User: A proline sits in a leucine-rich helix of my target, a bacterial DUF5615 domain-containing protein. How does this nanobody meet it?

Target: MKFIVDAQLPPALAEWLGGQGHDAVHAMNSVGVHAPDSAVWDAAKREDRVIVTKDRDFAVWASARRAGPQVVWLRLGNATTHSLLAWLEPRWPSILALLLEETRLVEVRA

Starting binder: DVQLVESGGGLVQAGGSLRLSCAASGFSIRDYVMYWGRQAPGKGREWVSGISPGRGRTAYASSVKGRFTISRDNAKNTLYLQMNNLKPEDTALYYCAKLTKDIDEPAYWGQGTQVTVSS

This is the structural model for those sequences.
Amino acid sequence: MKFIVDAQLPPALAEWLGGQGHDAVHAMNSVGVHAPDSAVWDAAKREDRVIVTKDRDFAVWASARRAGPQVVWLRLGNATTHSLLAWLEPRWPSILALLLEETRLVEVRA
Amino acid sequence: DVQLVESGGGLVQAGGSLRLSCAASGFSIRDYVMYWGRQAPGKGREWVSGISPGRGRTAYASSVKGRFTISRDNAKNTLYLQMNNLKPEDTALYYCAKLTKDIDEPAYWGQGTQVTVSS
Repeated sequence: MKFIVDAQLPPALAEWLGGQGHDAVHAMNSVGVHAPDSAVWDAAKREDRVIVTKDRDFAVWASARRAGPQVVWLRLGNATTHSLLAWLEPRWPSILALLLEETRLVEVRA
Repeated sequence: DVQLVESGGGLVQAGGSLRLSCAASGFSIRDYVMYWGRQAPGKGREWVSGISPGRGRTAYASSVKGRFTISRDNAKNTLYLQMNNLKPEDTALYYCAKLTKDIDEPAYWGQGTQVTVSS
């Protein structure tokens, strides 16, 4: 599947998704690290990418808007890159299941 | 009891084809997202393909898109992976999984079938 990882998440998450077999880009390599959230949303819509983010604003947009990209909302506090990936790895198959069933917002709680 | 039994693996020359099967029991595959993954020796697990319930949406890892096809036969309760134009880097243990929508619940995995692609 295709993903864009929001700038607040580490670039290593996009690399990890690539290793899992996905086409993933980090926002720094797409719209830039300082781009507004609307630019990330529009790029994801244009490129048919799922947004991976910690930002509640994308979650609100996914719930409120009739059309647009799917959003994976990671609800964990500040974590090292290693801790983030260790937390995400066992959950990733179920996240994929929800995305394949066209769920608009996948909320992943710690 | 939920069981997933993979078969159809083997040794094949590069450029060849194999068809993997995953026979499911204890649940109906029509109702779940089904998943093919693979693991090469000494490496992490990699997603290969998924299929949503019913006649559902399919998706593929970029490394296999255009070469592999996921399908299911709901009457036989069996998941398939048709693998064409095989490459040495496709060498791995291939396993199927029943995915659950509950993120805190583990998926059910088969034990796998070995695919070895010789150059």

Expert: Numbering each chain sequentially, that proline is target Pro93. The binder's CDR loops cover its helix as far as target Glu101, while framework residues hydrogen-bond to target Gln20 and Gly21. None of these binders has been made or assayed, so all structures and outcomes are predictions.

User: What does S52M/A59L/I103L do to the binder?

Expert: It is expected to hurt badly. Originally, CDR2 Ser52 lies against target Leu100, CDR2 Ala59 grazes it, and CDR3 Ile103 nestles among target Arg91, Ser94, Leu98 and Val108. The variant cannot be placed reliably, so no contact explains the loss.

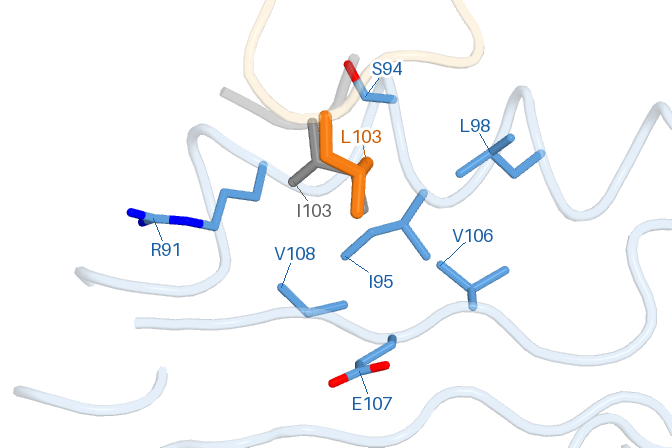
I103L near target Arg91, Leu98 and Val108, with the old side chain gray, the new one orange and target residues blue. The close-ups each come from a single predicted structure, whose polar contacts are dashed; some don't hold up in repeat predictions, and the text doesn't count them.

User: And Y35W/G50M/T100Y?

Expert: The modelled interface deteriorates. CDR1 Trp35 reaches target Pro93, and CDR2 Met50 meets target Leu96 and Leu100. However, CDR3 Tyr100 loses the backbone hydrogen bond to target Ser94, and binder Val33 leaves target Leu100. These losses may outweigh the added packing.

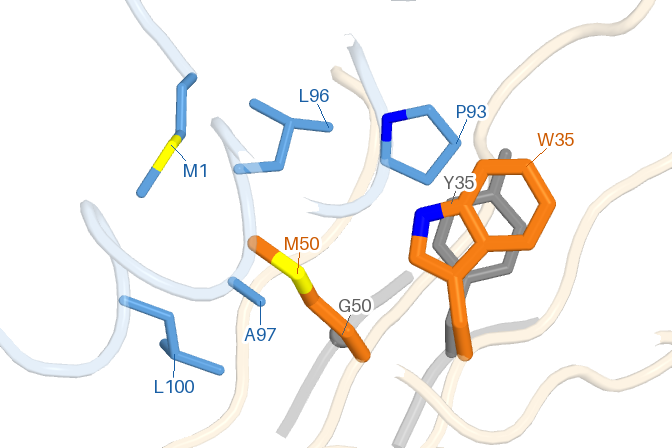
G50M and Y35W beside target Pro93, Leu96 and Leu100.

User: How about V33I/G50E/E105Q?

Expert: This is predicted to be strongly deleterious, with no dependable binding arrangement. CDR1 Val33 normally rests on target Ala97, Leu100 and Glu101, while binder Gly50 and Glu105 hardly reach the target. A charge beside target Leu100 could make binder Glu50 costly, though its effect is not isolated.

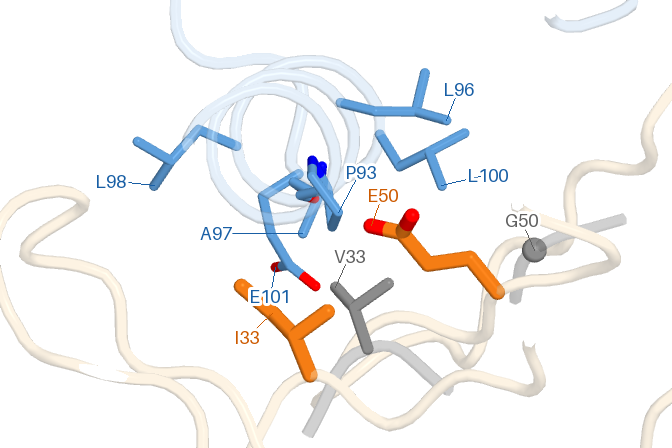
V33I and G50E near target Ala97, Leu100 and Glu101.

User: What about T100S alone?

Expert: It is expected to help, and becomes the current lead. Binder Ser100 sheds a methyl group but keeps the backbone hydrogen bond to target Ser94. Elsewhere, contacts with target Gly21 and Leu98 are lost, so the contacts do not explain the gain.

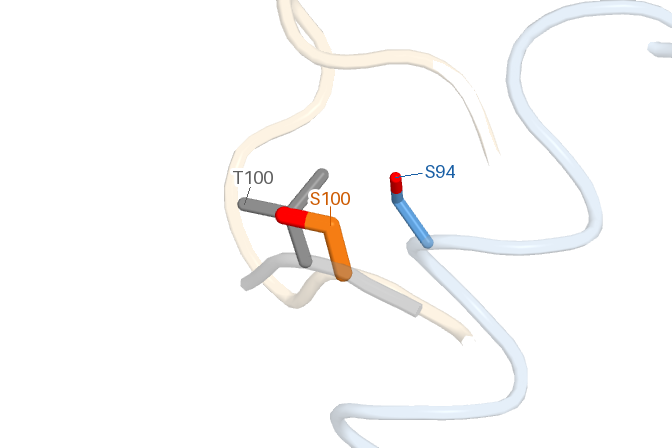
T100S beside target Ser94.

User: What if A107K is added?

Expert: That is predicted to destabilize the complex. CDR3 Lys107 leans on target Pro93, which alanine only brushes, but binder Asp102 loses its backbone hydrogen bond to target Ser94. The long, charged side chain may displace the loop.

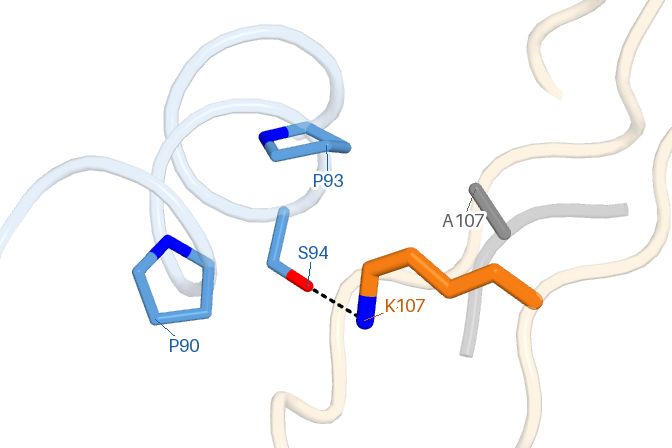
A107K near target Pro90, Pro93 and Ser94.

User: How does L99W/S100Q/I103Q fare?

Expert: It is expected to hurt severely, and its placement is uncertain. In the current lead, CDR3 Leu99 covers target Pro93 and Ala97, and CDR3 Ile103 reaches target Val108. Bulk at the first site or polarity at the second could disrupt this nonpolar packing.

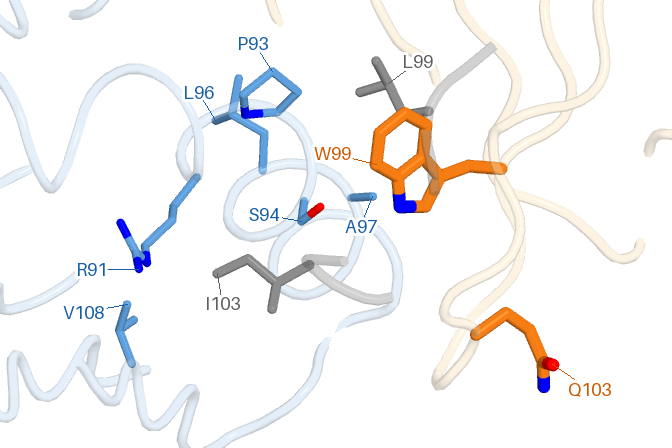
L99W and I103Q near target Pro93, Ala97 and Val108.

User: And V33T/L99Y/A107V?

Expert: The modelled interface deteriorates sharply. Binder Thr33 hydrogen-bonds to target Glu101 but gives up target Leu100, binder Tyr99 loses target Ala97, and binder Val107 makes no lasting contact. The new polar bond seems a poor exchange for the lost packing.

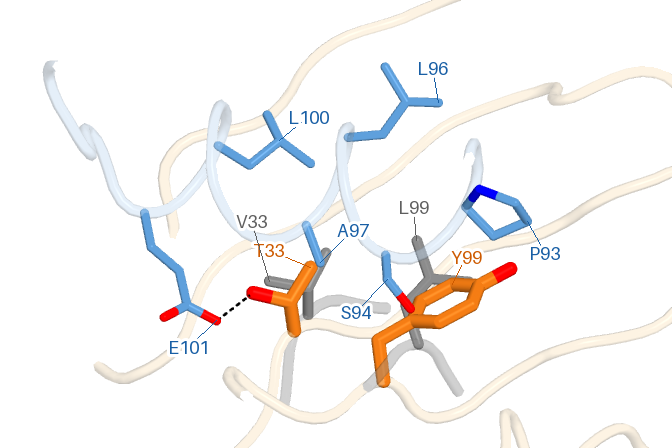
V33T and L99Y beside target Pro93, Ala97 and Glu101.

User: What happens with G50W/S52L/K101M?

Expert: A large destabilization is predicted, without a trustworthy structure. Methionine cannot keep the salt bridge from CDR3 Lys101 to target Glu101, and two small CDR2 residues become bulky. Crowding against the helix is one possible cause.

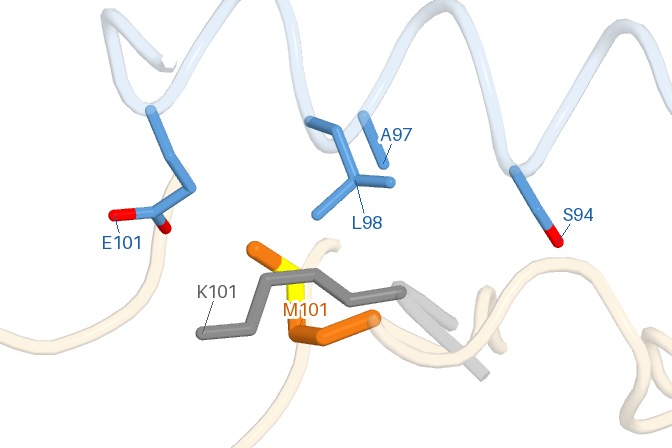
K101M near target Ala97, Leu98 and Glu101.

User: And with V33N/R57Y/K101T?

Expert: These too are predicted to be highly deleterious. They replace binder Val33 and Lys101, which lie along the helix, and CDR2 Arg57, which hydrogen-bonds to the backbone of target Leu99. No reliable complex emerges to show which loss matters.

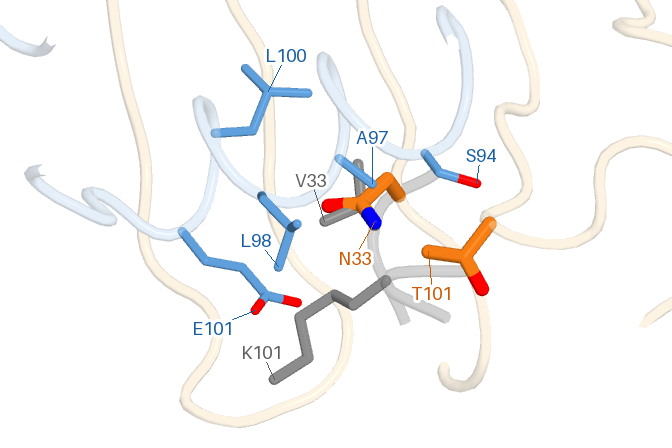
V33N and K101T near target Ala97, Leu98 and Glu101.

User: What does L99V/K101L/E105K do?

Expert: The modelled interface improves, and all three edits join T100S in the current lead. Binder Leu101 forfeits the salt bridge to target Glu101 but adds packing on target Ala97. Binder Val99 keeps target Pro93 while releasing Ala97, and binder Lys105 only skims target Ser94, as glutamate does. Binder Tyr35 now hydrogen-bonds to the backbone of target Pro93 and Ala97. Perhaps valine makes room for it while leucine suits the nonpolar helix face, but no edit can be credited alone.

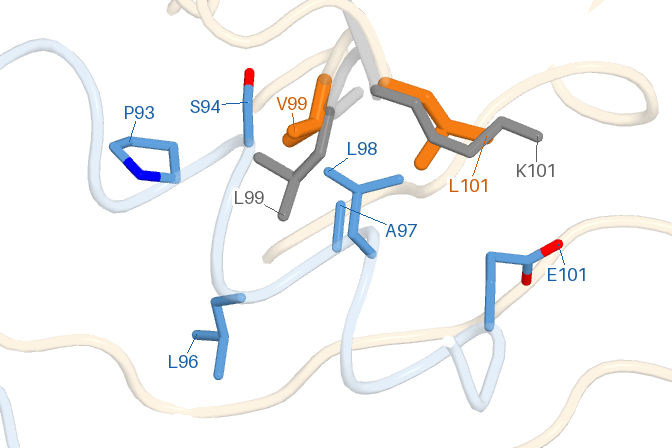
K101L and L99V beside target Pro93, Ala97, Leu98 and Glu101.

User: What about I103V by itself?

Expert: It is predicted to be neutral and is not kept. Binder Val103 retains target Ser94 and Ile95 but no longer reaches Arg91, Leu98 or Val108. A new salt bridge from binder Asp104 to target Arg91 may compensate.

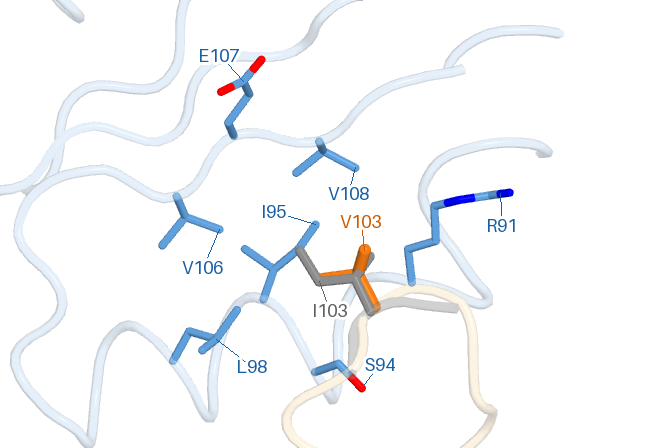
I103V among target Arg91, Ser94, Ile95 and Val108.

User: And the combination P53G/I103V/D104Y?

Expert: Little change is expected, so the current lead stays. CDR2 Gly53 trades proline's packing on target Glu101 for a backbone hydrogen bond. CDR3 Tyr104 bonds to the backbone of target Arg109, whereas aspartate has no steady partner. These gains may offset valine's shorter reach and the lost salt bridge from binder Arg57 to target Glu102.

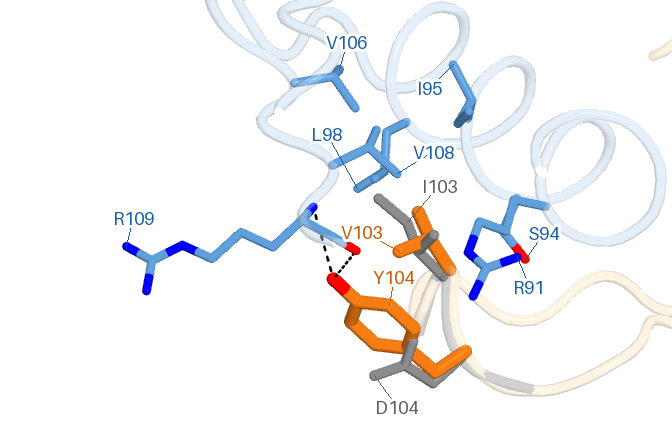
I103V and D104Y near target Ser94, Ile95 and Arg109.

User: How does S52T/D102G/I103T compare?

Expert: It is expected to hurt. Binder Thr52 exchanges a hydrogen bond to target Glu101 for packing, while binder Gly102 preserves the backbone bond to target Ser94. Binder Thr103 keeps only target Val108, suggesting that a polar group fits this largely hydrophobic spot poorly.

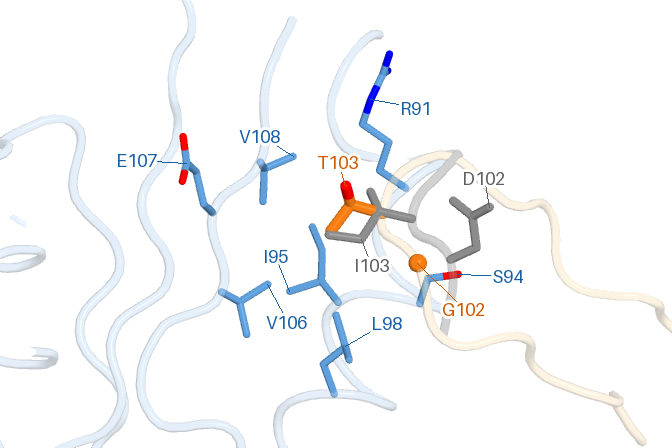
I103T and D102G near target Ser94, Ile95 and Val108.

User: What of Y35I/R57W/A59I?

Expert: This is predicted to destabilize the complex greatly. CDR2 Trp57 and Ile59 both settle on target Leu100, but the salt bridge to target Glu102 disappears, and binder Ile35 cannot make tyrosine's hydrogen bonds to the helix. Extra CDR2 packing apparently fails to replace those anchors.

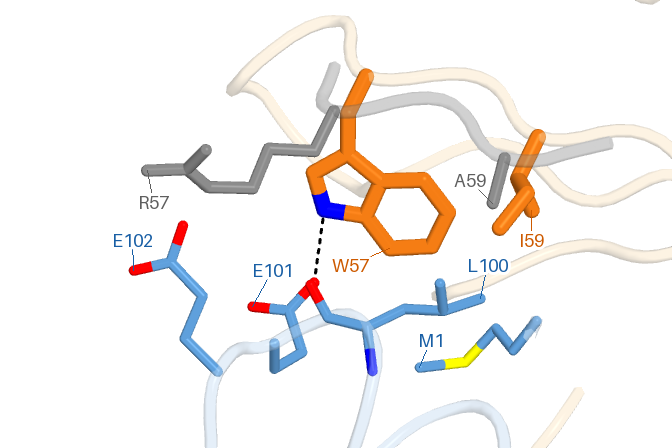
R57W and A59I beside target Leu100, Glu101 and Glu102.

User: And V99I?

Expert: The predicted effect is neutral, so valine stays. Binder Ile99 touches target Ala97 as well as Pro93, but the added contact brings no evident benefit.

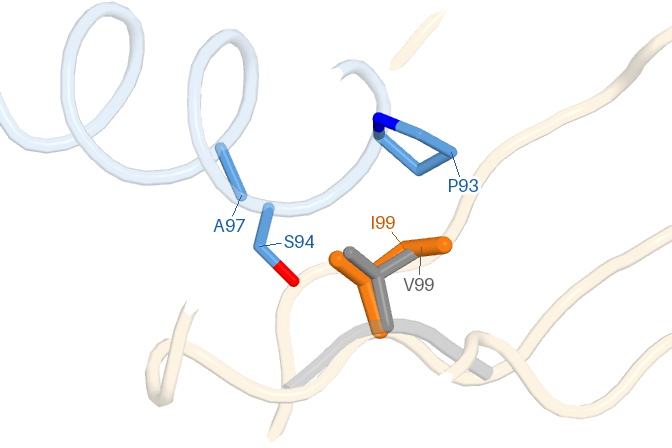
V99I beside target Pro93, Ser94 and Ala97.

User: What comes of Y35I/S52Y/P53N?

Expert: The modelled interface deteriorates. Binder Ile35 loses hold of the helix, binder Tyr52 substitutes packing for a hydrogen bond to target Glu101, and binder Asn53 scarcely reaches that glutamate. Losing binder Tyr35 is again a plausible cause, though not an isolated one.

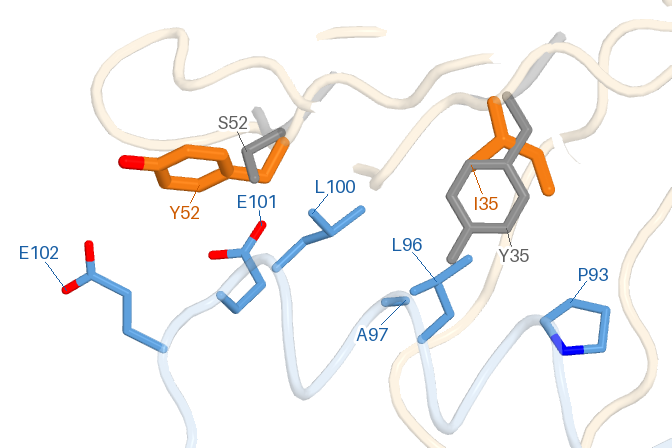
S52Y and Y35I near target Pro93, Ala97, Leu100 and Glu101.

User: How about P53R/T58N/I103V?

Expert: It is predicted to be beneficial and becomes the current lead. Where proline only rests against target Glu101, binder Arg53 adds a salt bridge and a backbone hydrogen bond. CDR2 Asn58 stays peripheral, while binder Arg57 leaves target Glu102 for target Gln70 and Leu100. Binder Val103 again touches target Ser94 and Ile95. Since I103V alone is neutral, the gain probably involves CDR2, plausibly the new charge pair.

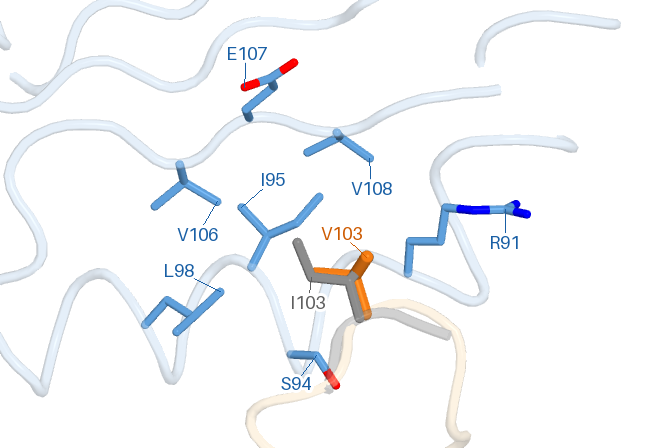
I103V near target Ser94, Ile95 and Leu98.

User: What does G50F/R53K/S100T do?

Expert: It is expected to hurt greatly. Binder Phe50 presses on target Leu96, Ala97 and Leu100, but binder Lys53, though still positive, loses the salt bridge to target Glu101. Binder Thr100 keeps the backbone bond to target Ser94. Contacts with target Met1 and Gln70 vanish, so the ring may be wedging CDR2 away.

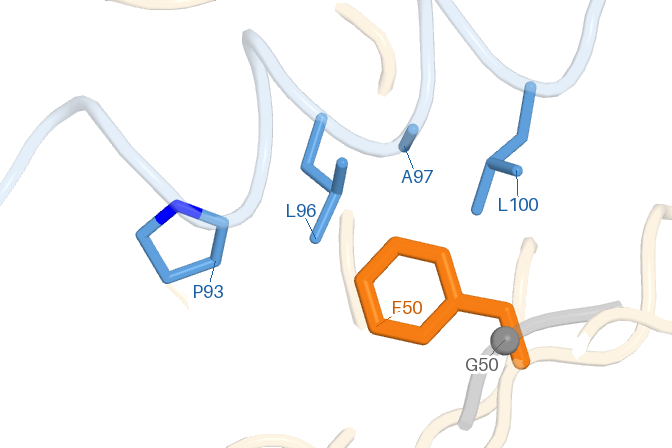
G50F against target Leu96, Ala97 and Leu100.

User: And S100H?

Expert: It is predicted to be neutral, and serine stays. Binder His100 makes the same backbone hydrogen bond to target Ser94. Small size alone therefore seems not to explain serine's advantage over threonine.

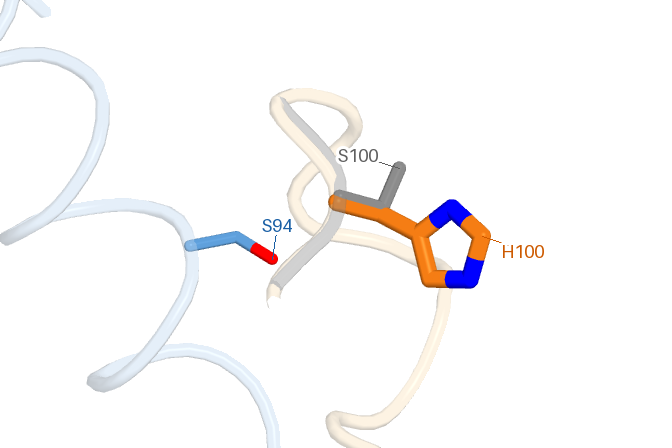
S100H beside target Ser94.

User: Which design is best overall?

Expert: The one carrying P53R/T58N/L99V/T100S/K101L/I103V/E105K, which has a confidently modelled interface and is predicted to be far better than the start.

Its sequence: DVQLVESGGGLVQAGGSLRLSCAASGFSIRDYVMYWGRQAPGKGREWVSGISRGRGRNAYASSVKGRFTISRDNAKNTLYLQMNNLKPEDTALYYCAKVSLDVDKPAYWGQGTQVTVSS

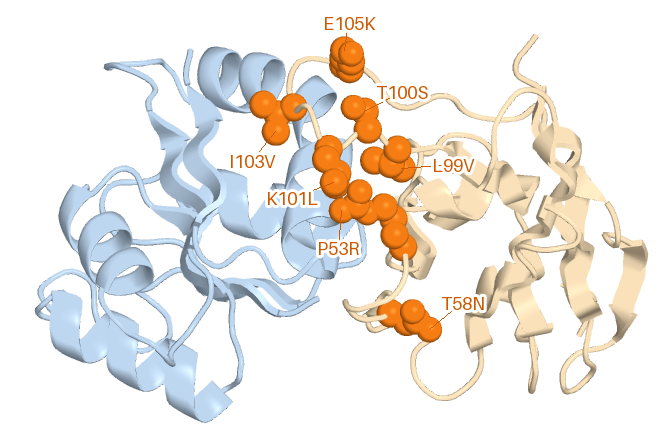
The final complex, with the target pale blue, the binder pale orange and side chains that differ from the start as orange spheres.

User: So what does this target want from a binder?

Expert: The predictions favor compact aliphatic side chains along the target helix: binder Val33, valine or isoleucine at binder positions 99 and 103, and binder Leu101. Polar anchors surround them. Binder Tyr35 bonds to the helix backbone, binder Arg53 pairs with target Glu101, and binder Asp104 pairs with target Arg91. The CDR3 backbone holds target Ser94, with serine or histidine preferred at binder position 100, while framework Trp47 and Ser62 bond to the backbone of target Gln20 and Gly21.

They disfavor lysine at binder position 107. Less certainly, because these edits come only in combinations, they disfavor enlarging binder Gly50 or Ser52, replacing binder Val33 or Tyr35, aromatics at binder position 99, and polar residues at binder position 103. Added packing is not expected to pay when it costs the hydrogen bonds that hold the loops on the helix.